Designing a minibinder against Immunity protein 41

The target is Immunity protein 41 from Ruminococcus.

Target sequence, possibly a single domain of the protein: MDIEEAKLILSDNFNVKGNTLIGIMHEYSRFPKVEFWQAYESIECLAKNKIFSRELAEQVSYCYHNFLKGCLYHFAGGDEYSLDDMPDNFDAYIERLEYIQLYFFRGFDKELDDDMFELERYG

Starting binder sequence: SDEEDMAVAEEIVERLQDLLEKLVGSGGKSSEEVVAIAKAAIKSAADEVPENSAAQNLVFEAGKDLLRELRKHGAITARQMRYLAFVLLAAFN

A model of the two together, with the target as the first chain:
């Protein structure tokens, strides 16, 4: 994934387009694993290239906060908000996204290995 | 000098390895006690390691190895390993 592709994915997700993580969760009430990893990889691309701006920070924060709210409302909300295909290990997805968001904001030089996460990539 | 920095880093690595042996080799410590000891050791290692890039990398890798071994031996849970991994990441960045 290149930088321009990463920026497009985040922008489309911020605009709630129907082929994005937040777009699918919001419009189709489904937990979308493929689009989760697309969003993760877009944030990772920006983080590894040390690309940061106020606009991108808003889009990364939007992604994390609305993903977290979607999971939260699924379990805490009434019967009217429920995500299809919610994985048993949804908390591991939250921790993955938490990590990559922190990496983006902090500009880490040192990284965790994939095997240090409960949820390995594309798992 | 670079040689002095690497010597310091190697001593820190040995201390982490010795700590690992103590933490996995003796029963009677709760996983919470192991977490507290490992956290303190990570922070101490980060404070002591020279700013030399190679020294920093050597100790950071040893920190990751410590956490993997603690998890492999059942001394800490998966959740506790993730917590300590974030502590390690924050301490070295």
């Amino acid at each position: 994934m290149d930088i321009e592709e990463a920026k497009l994915i985040l922008s489309d997700n911020f605009n709630v387009k129907g082929n994005t993580l937040i777009g699918i969760m919001h419009e189709y009430s489904r937990f979308p694993k493929v689009e989760f990893w697309q969003a993760y990889e877009s944030i990772e691309c920006l983080a590894k290239n040390k690309i940061f701006s106020r606009e991108l920070a808003e889009q990364v924060s939007y992604c994390y906060h609305n993903f977290l709210k979607g999971c939260l409302y699924h379990f805490a909300g009434g019967d009217e908000y429920s995500l299809d295909d919610m994985p048993d290990n949804f908390d591991a997805y939250i921790e993955r996204l938490e990590y990559i968001q922190l990496y983006f904001f902090r500009g880490f030089d040192k990284e965790l290995d994939d095997d240090m996460f409960e949820l390995e990539r594309y798992g | 000098s670079d040689e002095e920095d690497m010597a310091v880093a190697e001593e820190i690595v040995e201390r982490l390895q010795d700590l690992l042996e103590k933490l996995v080799g003796s029963g009677g410590k709760s996983s919470e006690e192991v977490v507290a000891i490992a956290k303190a050791a990570i922070k101490s290692a980060a404070d002591e390691v020279p700013e030399n890039s190679a020294a920093q990398n050597l100790v950071f890798e040893a920190g990751k190895d410590l956490l993997r071994e603690l998890r492999k031996h059942g001394a800490i849970t998966a959740r506790q390993m993730r917590y300590l991994a974030f502590v390690l990441l924050a301490a070295f960045n």

All structures and binding effects described here are computed by a model, not measured.

Weaker or stronger: the binder with M to K at position 81? Stronger, the model predicts. In binder helix 4, M81 rests against the target's M116. Lysine keeps that contact and adds a hydrogen bond to the backbone of target D115, so a long side chain with a positive tip seems to suit this acidic patch. Nearby, binder R68 and A78 gain contact with target M116 and E118 respectively, while binder R82 loses its salt bridge to E118. This variant becomes the reference, the best design so far, on which further substitutions are made.

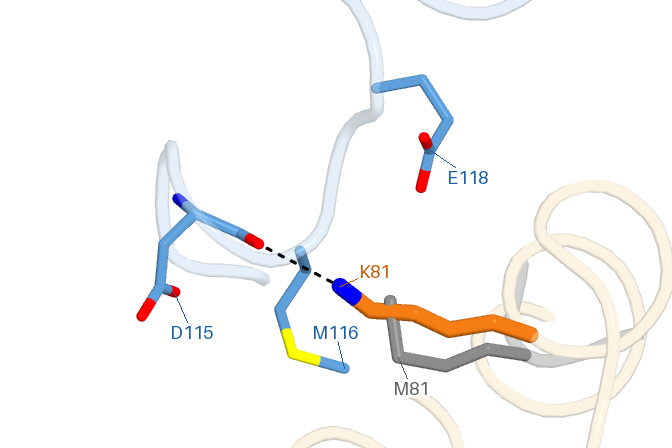
M to K at position 81, with the old side chain in gray, the new one in orange and target D115, M116 and E118 in blue. In every panel, a dashed line is a polar contact in that particular model; only those that persist from model to model count as bonds in the text.

After F to N at position 60, does binding to the target go down? Yes, predicted binding drops sharply. The ring of F60, in binder helix 3, lies against target K110 and E111. With the smaller, polar asparagine, the model cannot place the binder reliably, which suggests that the ring helps anchor it to this target loop. F60 stays.

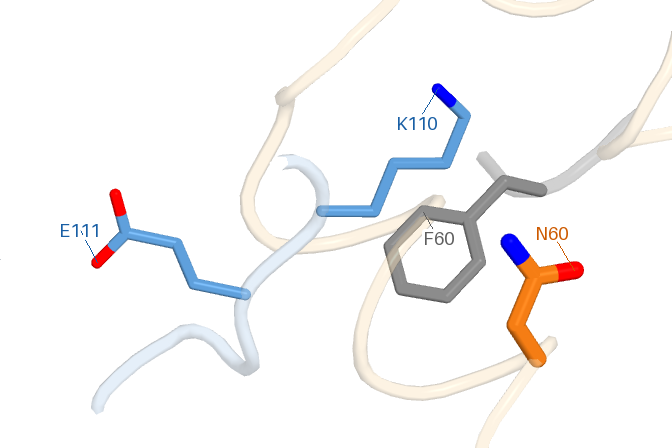
F to N at position 60, laid onto the earlier design's pose, with target K110 and E111.

Is the variant with L to F at position 67 and A to L at position 78 a stronger or weaker binder than the reference? Weaker, by prediction. In binder helix 3, L67 touches target M116, whereas phenylalanine finds no lasting partner. In helix 4, leucine meets target E118 as alanine does. Binder N93 also loses its hold on target K110. The cost cannot be assigned to either substitution alone, and neither is kept.

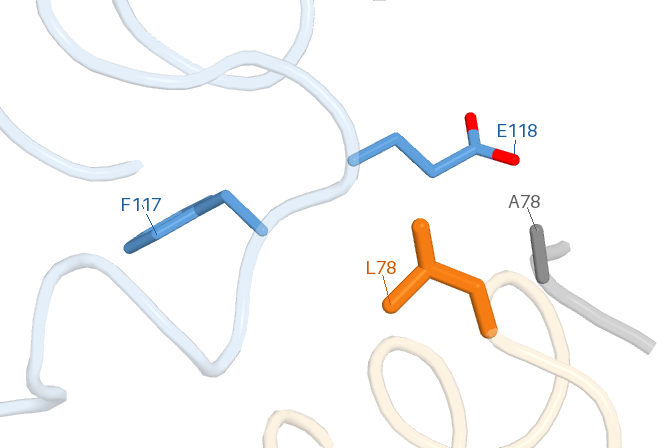
A to L at position 78, with target F117 and E118.

If you tried N to Y at position 57 and F to V at position 86, what would you anticipate? A large decline in predicted binding. In binder helix 3, tyrosine leans on target K110 but gives up the hydrogen bond that asparagine makes to it. In helix 4, F86 lies against target E98, Y99 and L102, while the short valine only grazes L102. Either loss could matter, and both substitutions are dropped.

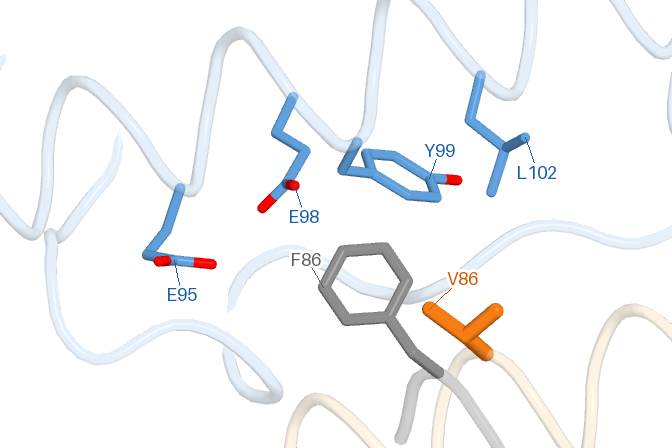
F to V at position 86, with target E95, E98, Y99 and L102.

Is binding better after L to M at position 67, or not? Not better; it is predicted to be about the same. Both nonpolar side chains reach from binder helix 3 to target M116, so flexible methionine appears to do leucine's job. Binder Q56 picks up a hydrogen bond to target K110, with no clear overall benefit. The reference keeps L67.

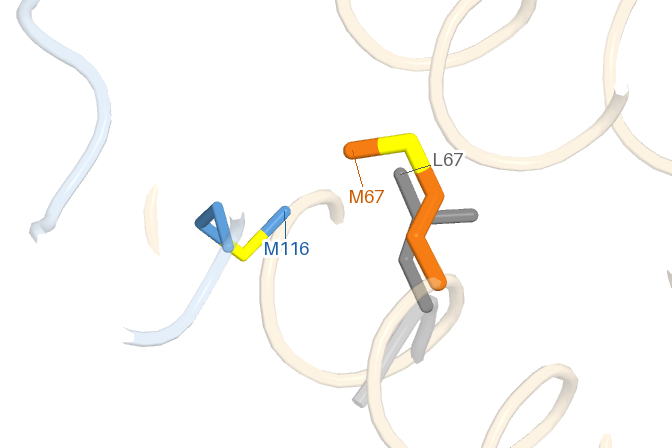
L to M at position 67, with target M116.

Weaker or stronger: the binder with F to E at position 60? Much weaker, in the prediction. Glutamate might seem a good partner for target K110, but the ring it replaces also covers target E111, which carries the same charge as glutamate. No dependable binding arrangement emerges. Since neutral asparagine fares similarly, loss of the broad nonpolar surface is a likelier cause than charge alone. The substitution is discarded.

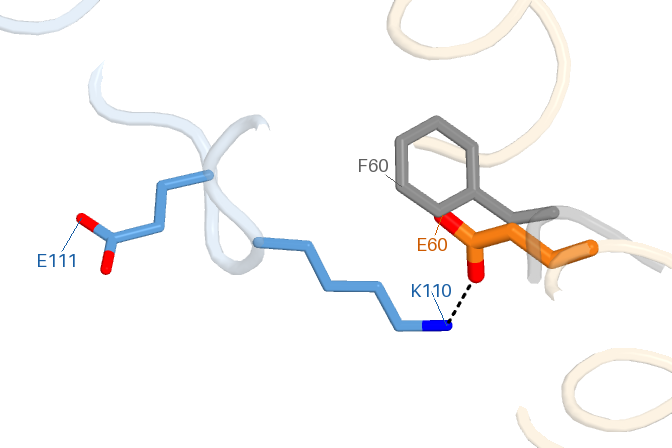
F to E at position 60, with target K110 and E111.

After F to L at position 60, does binding go down? Yes, it is predicted to fall, though less than with asparagine or glutamate. Leucine still touches target K110 but no longer reaches E111, and a new contact between binder F86 and target L112 does not make up the difference. Nonpolar character seems to do part of the work here, and the ring's size and shape the rest. F60 is retained.

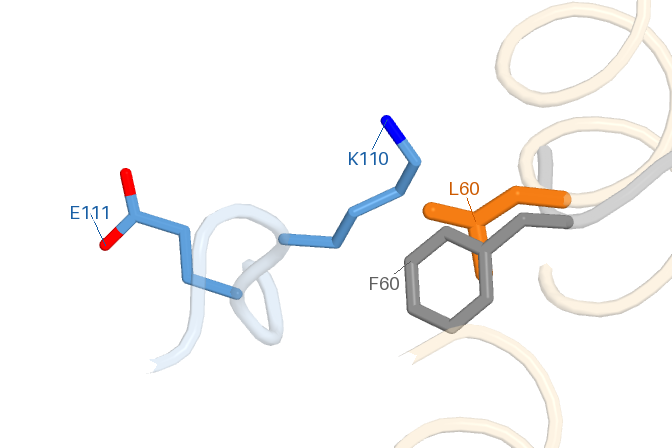
F to L at position 60, with target K110 and E111.

Is the variant with A to N at position 78 a stronger or weaker binder than the reference? Weaker, as modelled. The small alanine in binder helix 4 sits against target E118, while asparagine hardly brushes it. A polar amide that finds no hydrogen bond partner on the target may be a poor exchange for a close-fitting methyl group. The reference is unchanged.

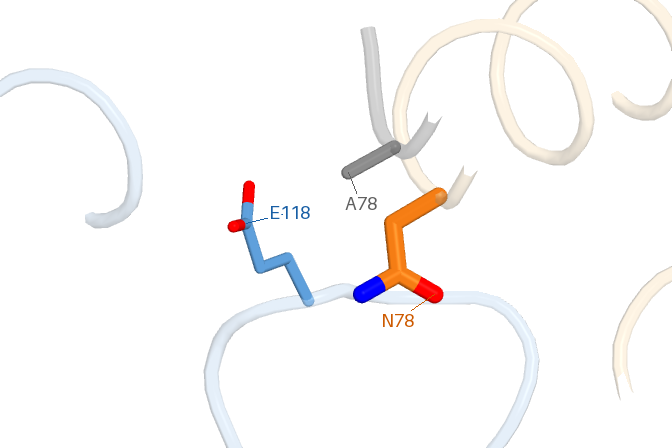
A to N at position 78, with target E118.

If you tried K to W at position 64, what would you anticipate? A steep decline in computed binding. From binder helix 3, K64 forms a salt bridge with target D113, donates a hydrogen bond to the backbone of E111 and lies along M116. Bulky, uncharged tryptophan probably cannot combine these roles, and the model finds no convincing placement for the variant. K64 stays.

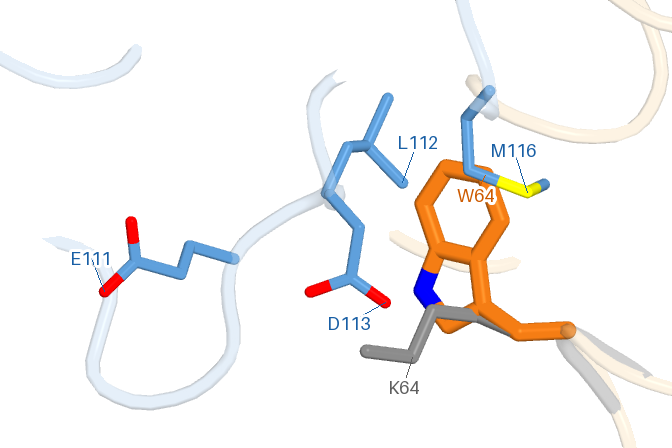
K to W at position 64, laid onto the earlier design's pose, with target E111, L112, D113 and M116.

Is binding better after N to D at position 57, or not? Better, according to the prediction. Aspartate has nearly the shape of asparagine but carries a negative charge, turning the hydrogen bond from binder helix 3 to target K110 into a salt bridge. That pairing plausibly explains the gain. Binder Q56 also forms a hydrogen bond to K110, while binder K81 slips off target M116. This variant becomes the reference.

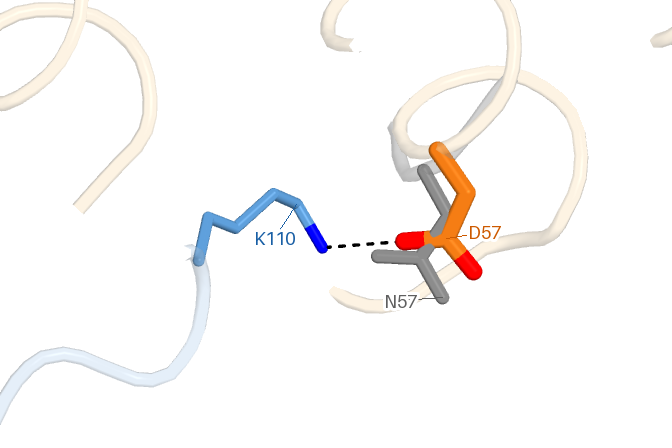
N to D at position 57, with target K110.

Weaker or stronger: the binder with Q to E at position 56 and K to E at position 72? Stronger, the model indicates. The contacts of these helix 3 residues do not explain it: binder E56 loses glutamine's hydrogen bond and only skims target K110, and position 72 has no stable target contact before or after. Elsewhere, binder R71 meets target E118 and binder R79 forms a salt bridge with target D91, while binder A78 leaves E118. Neither substitution can be credited alone, and both pass into the reference.

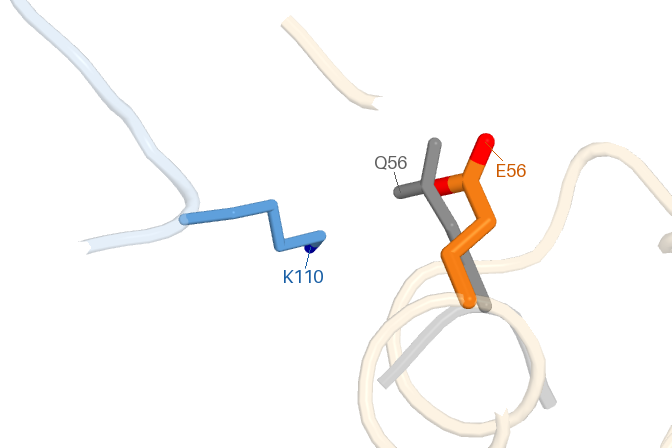
Q to E at position 56, with target K110.

After K to Y at position 81, does binding go down? Yes, it is expected to fall a long way. In the current reference, binder K81 bonds to the backbone of target D115, touches M116 and forms a salt bridge with E118. Tyrosine rests against M116 and E118 but makes neither polar interaction. Together with the earlier gain over methionine, this suggests that the charged tip is what makes lysine valuable here. K81 is kept.

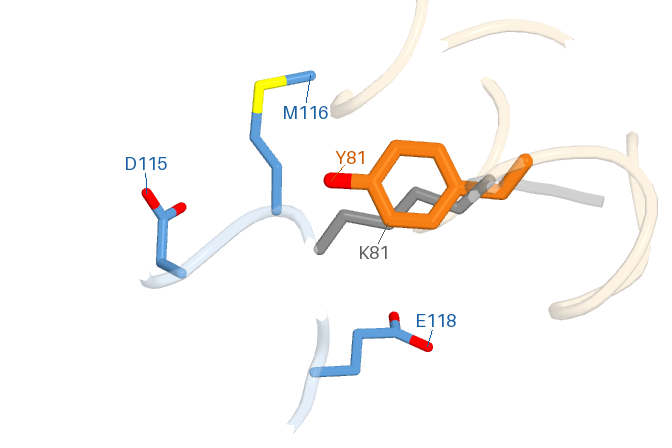
K to Y at position 81, with target D115, M116 and E118.

Is the variant with L to E at position 58 a stronger or weaker binder than the reference? Stronger, by prediction. Neither side chain at this helix 3 position makes lasting contact with the target, so any effect is presumably indirect. Binder E61 no longer sits close to the like-charged target D113, and binder R82 settles against target D91, although binder F86 loses touch with target E98. These shifts may contribute, but the cause is unclear. E58 joins the reference.

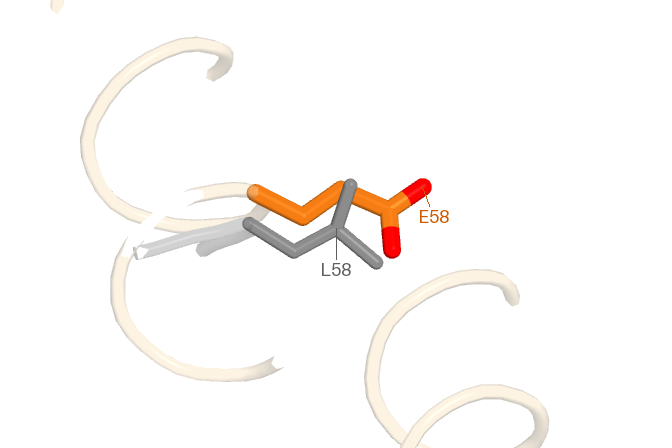
L to E at position 58, with no target residue near enough to be drawn.

If you tried K to H at position 64 and N to T at position 93, what would you anticipate? A large decline in modelled binding. Histidine touches target L112, D113 and M116 and bonds to the backbone of D113, but lacks lysine's salt bridge and its bond to E111. At the binder's tail, threonine stays against target F108 yet loses asparagine's hydrogen bonds to the backbone of target D109 and K110. Either substitution could be responsible, and neither is carried forward.

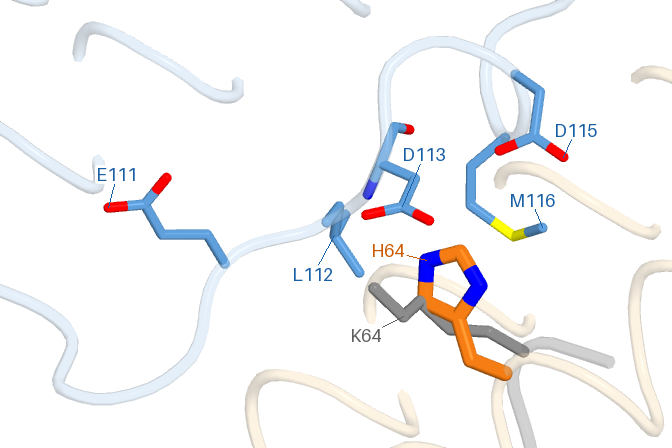
K to H at position 64, with target E111, L112, D113, D115 and M116.

Is binding better after F to Y at position 86, or not? No, it is predicted to be far worse. In this reference, F86 of binder helix 4 nestles among target E95, Y99 and F117. Tyrosine touches target L102 instead, and binder R82 no longer lies against target D91 and A92. The only chemical difference is a hydroxyl group, which may be too bulky or too polar for the original site. F86 stays.

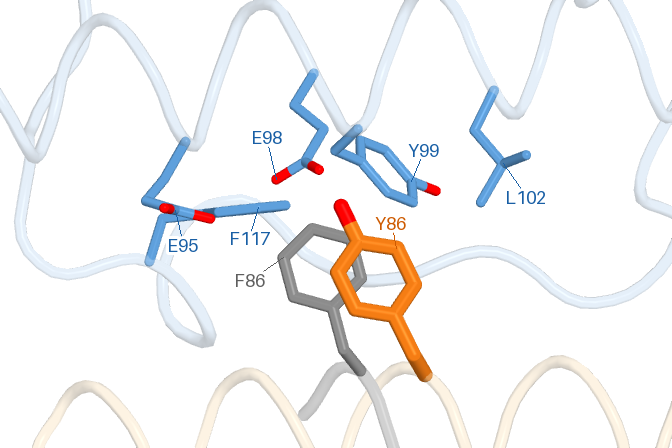
F to Y at position 86, with target E95, E98, Y99, L102 and F117.

After R to D at position 68 and K to Q at position 81, does binding go down? Yes, predicted binding falls steeply. In binder helix 3, R68 forms salt bridges with target D113 and D115, whereas aspartate puts a negative charge beside D115. In helix 4, glutamine keeps contact with target M116 but loses lysine's links to D115 and E118. Removing positive charge opposite this acidic stretch is the likely problem, though the two effects cannot be separated. Both substitutions are dropped.

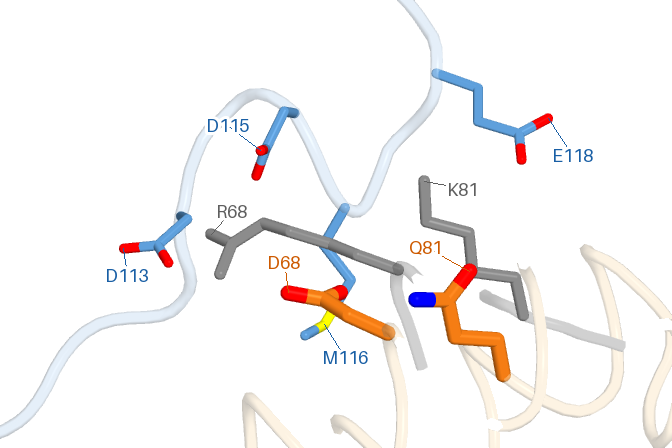
R to D at position 68 and K to Q at position 81, with target D113, D115, M116 and E118.

The best design overall carries M to K at position 81, N to D at position 57, Q to E at position 56, K to E at position 72 and L to E at position 58. It is predicted to bind far better than the starting design, and its interface is modelled with confidence.

Final binder sequence: SDEEDMAVAEEIVERLQDLLEKLVGSGGKSSEEVVAIAKAAIKSAADEVPENSAAEDEVFEAGKDLLRELREHGAITARQKRYLAFVLLAAFN

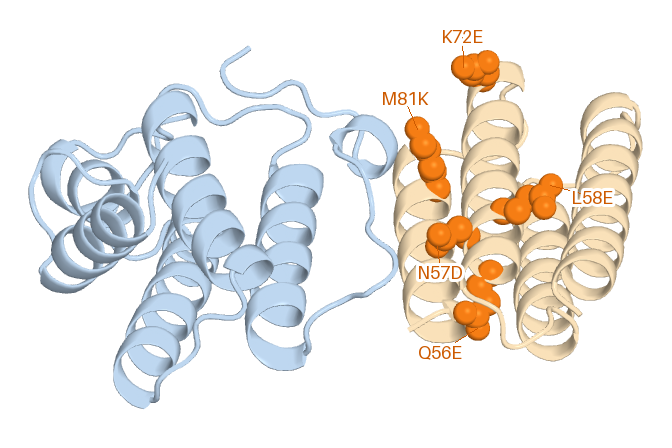
The whole final complex, with the target in pale blue, the binder in pale orange and the side chains that differ from the start as orange spheres.

What does this target want from a binder? The predictions favor long, positive side chains on helices 3 and 4, facing its acidic surface. Binder K64, R68 and K81 engage the target stretch containing D113, D115 and E118. Binder R71 and R82, though never varied, add salt bridges, the first to target E118 and the second to D91 and E95. Opposite target K110 the preference reverses, and a negative aspartate is favored at binder position 57. Glutamate at binder position 58, and at 56 and 72 as a pair, is also favored, for less evident reasons.

Among the nonpolar contacts, the predictions favor phenylalanine at binder position 60, against target K110 and E111, and at 86, against target E95, Y99 and F117. Leucine or methionine serves at binder position 67, beside target M116. Binder A85 and L89, both untested, cover target L112 and its neighbors, while binder N93 holds the backbone of the target loop.

The predictions argue against smaller or polar residues at binder position 60, tyrosine at 86, asparagine at 78 and aromatic rings in place of the lysines at 64 and 81. A negative charge at 68, tried only alongside another substitution, also looks best avoided.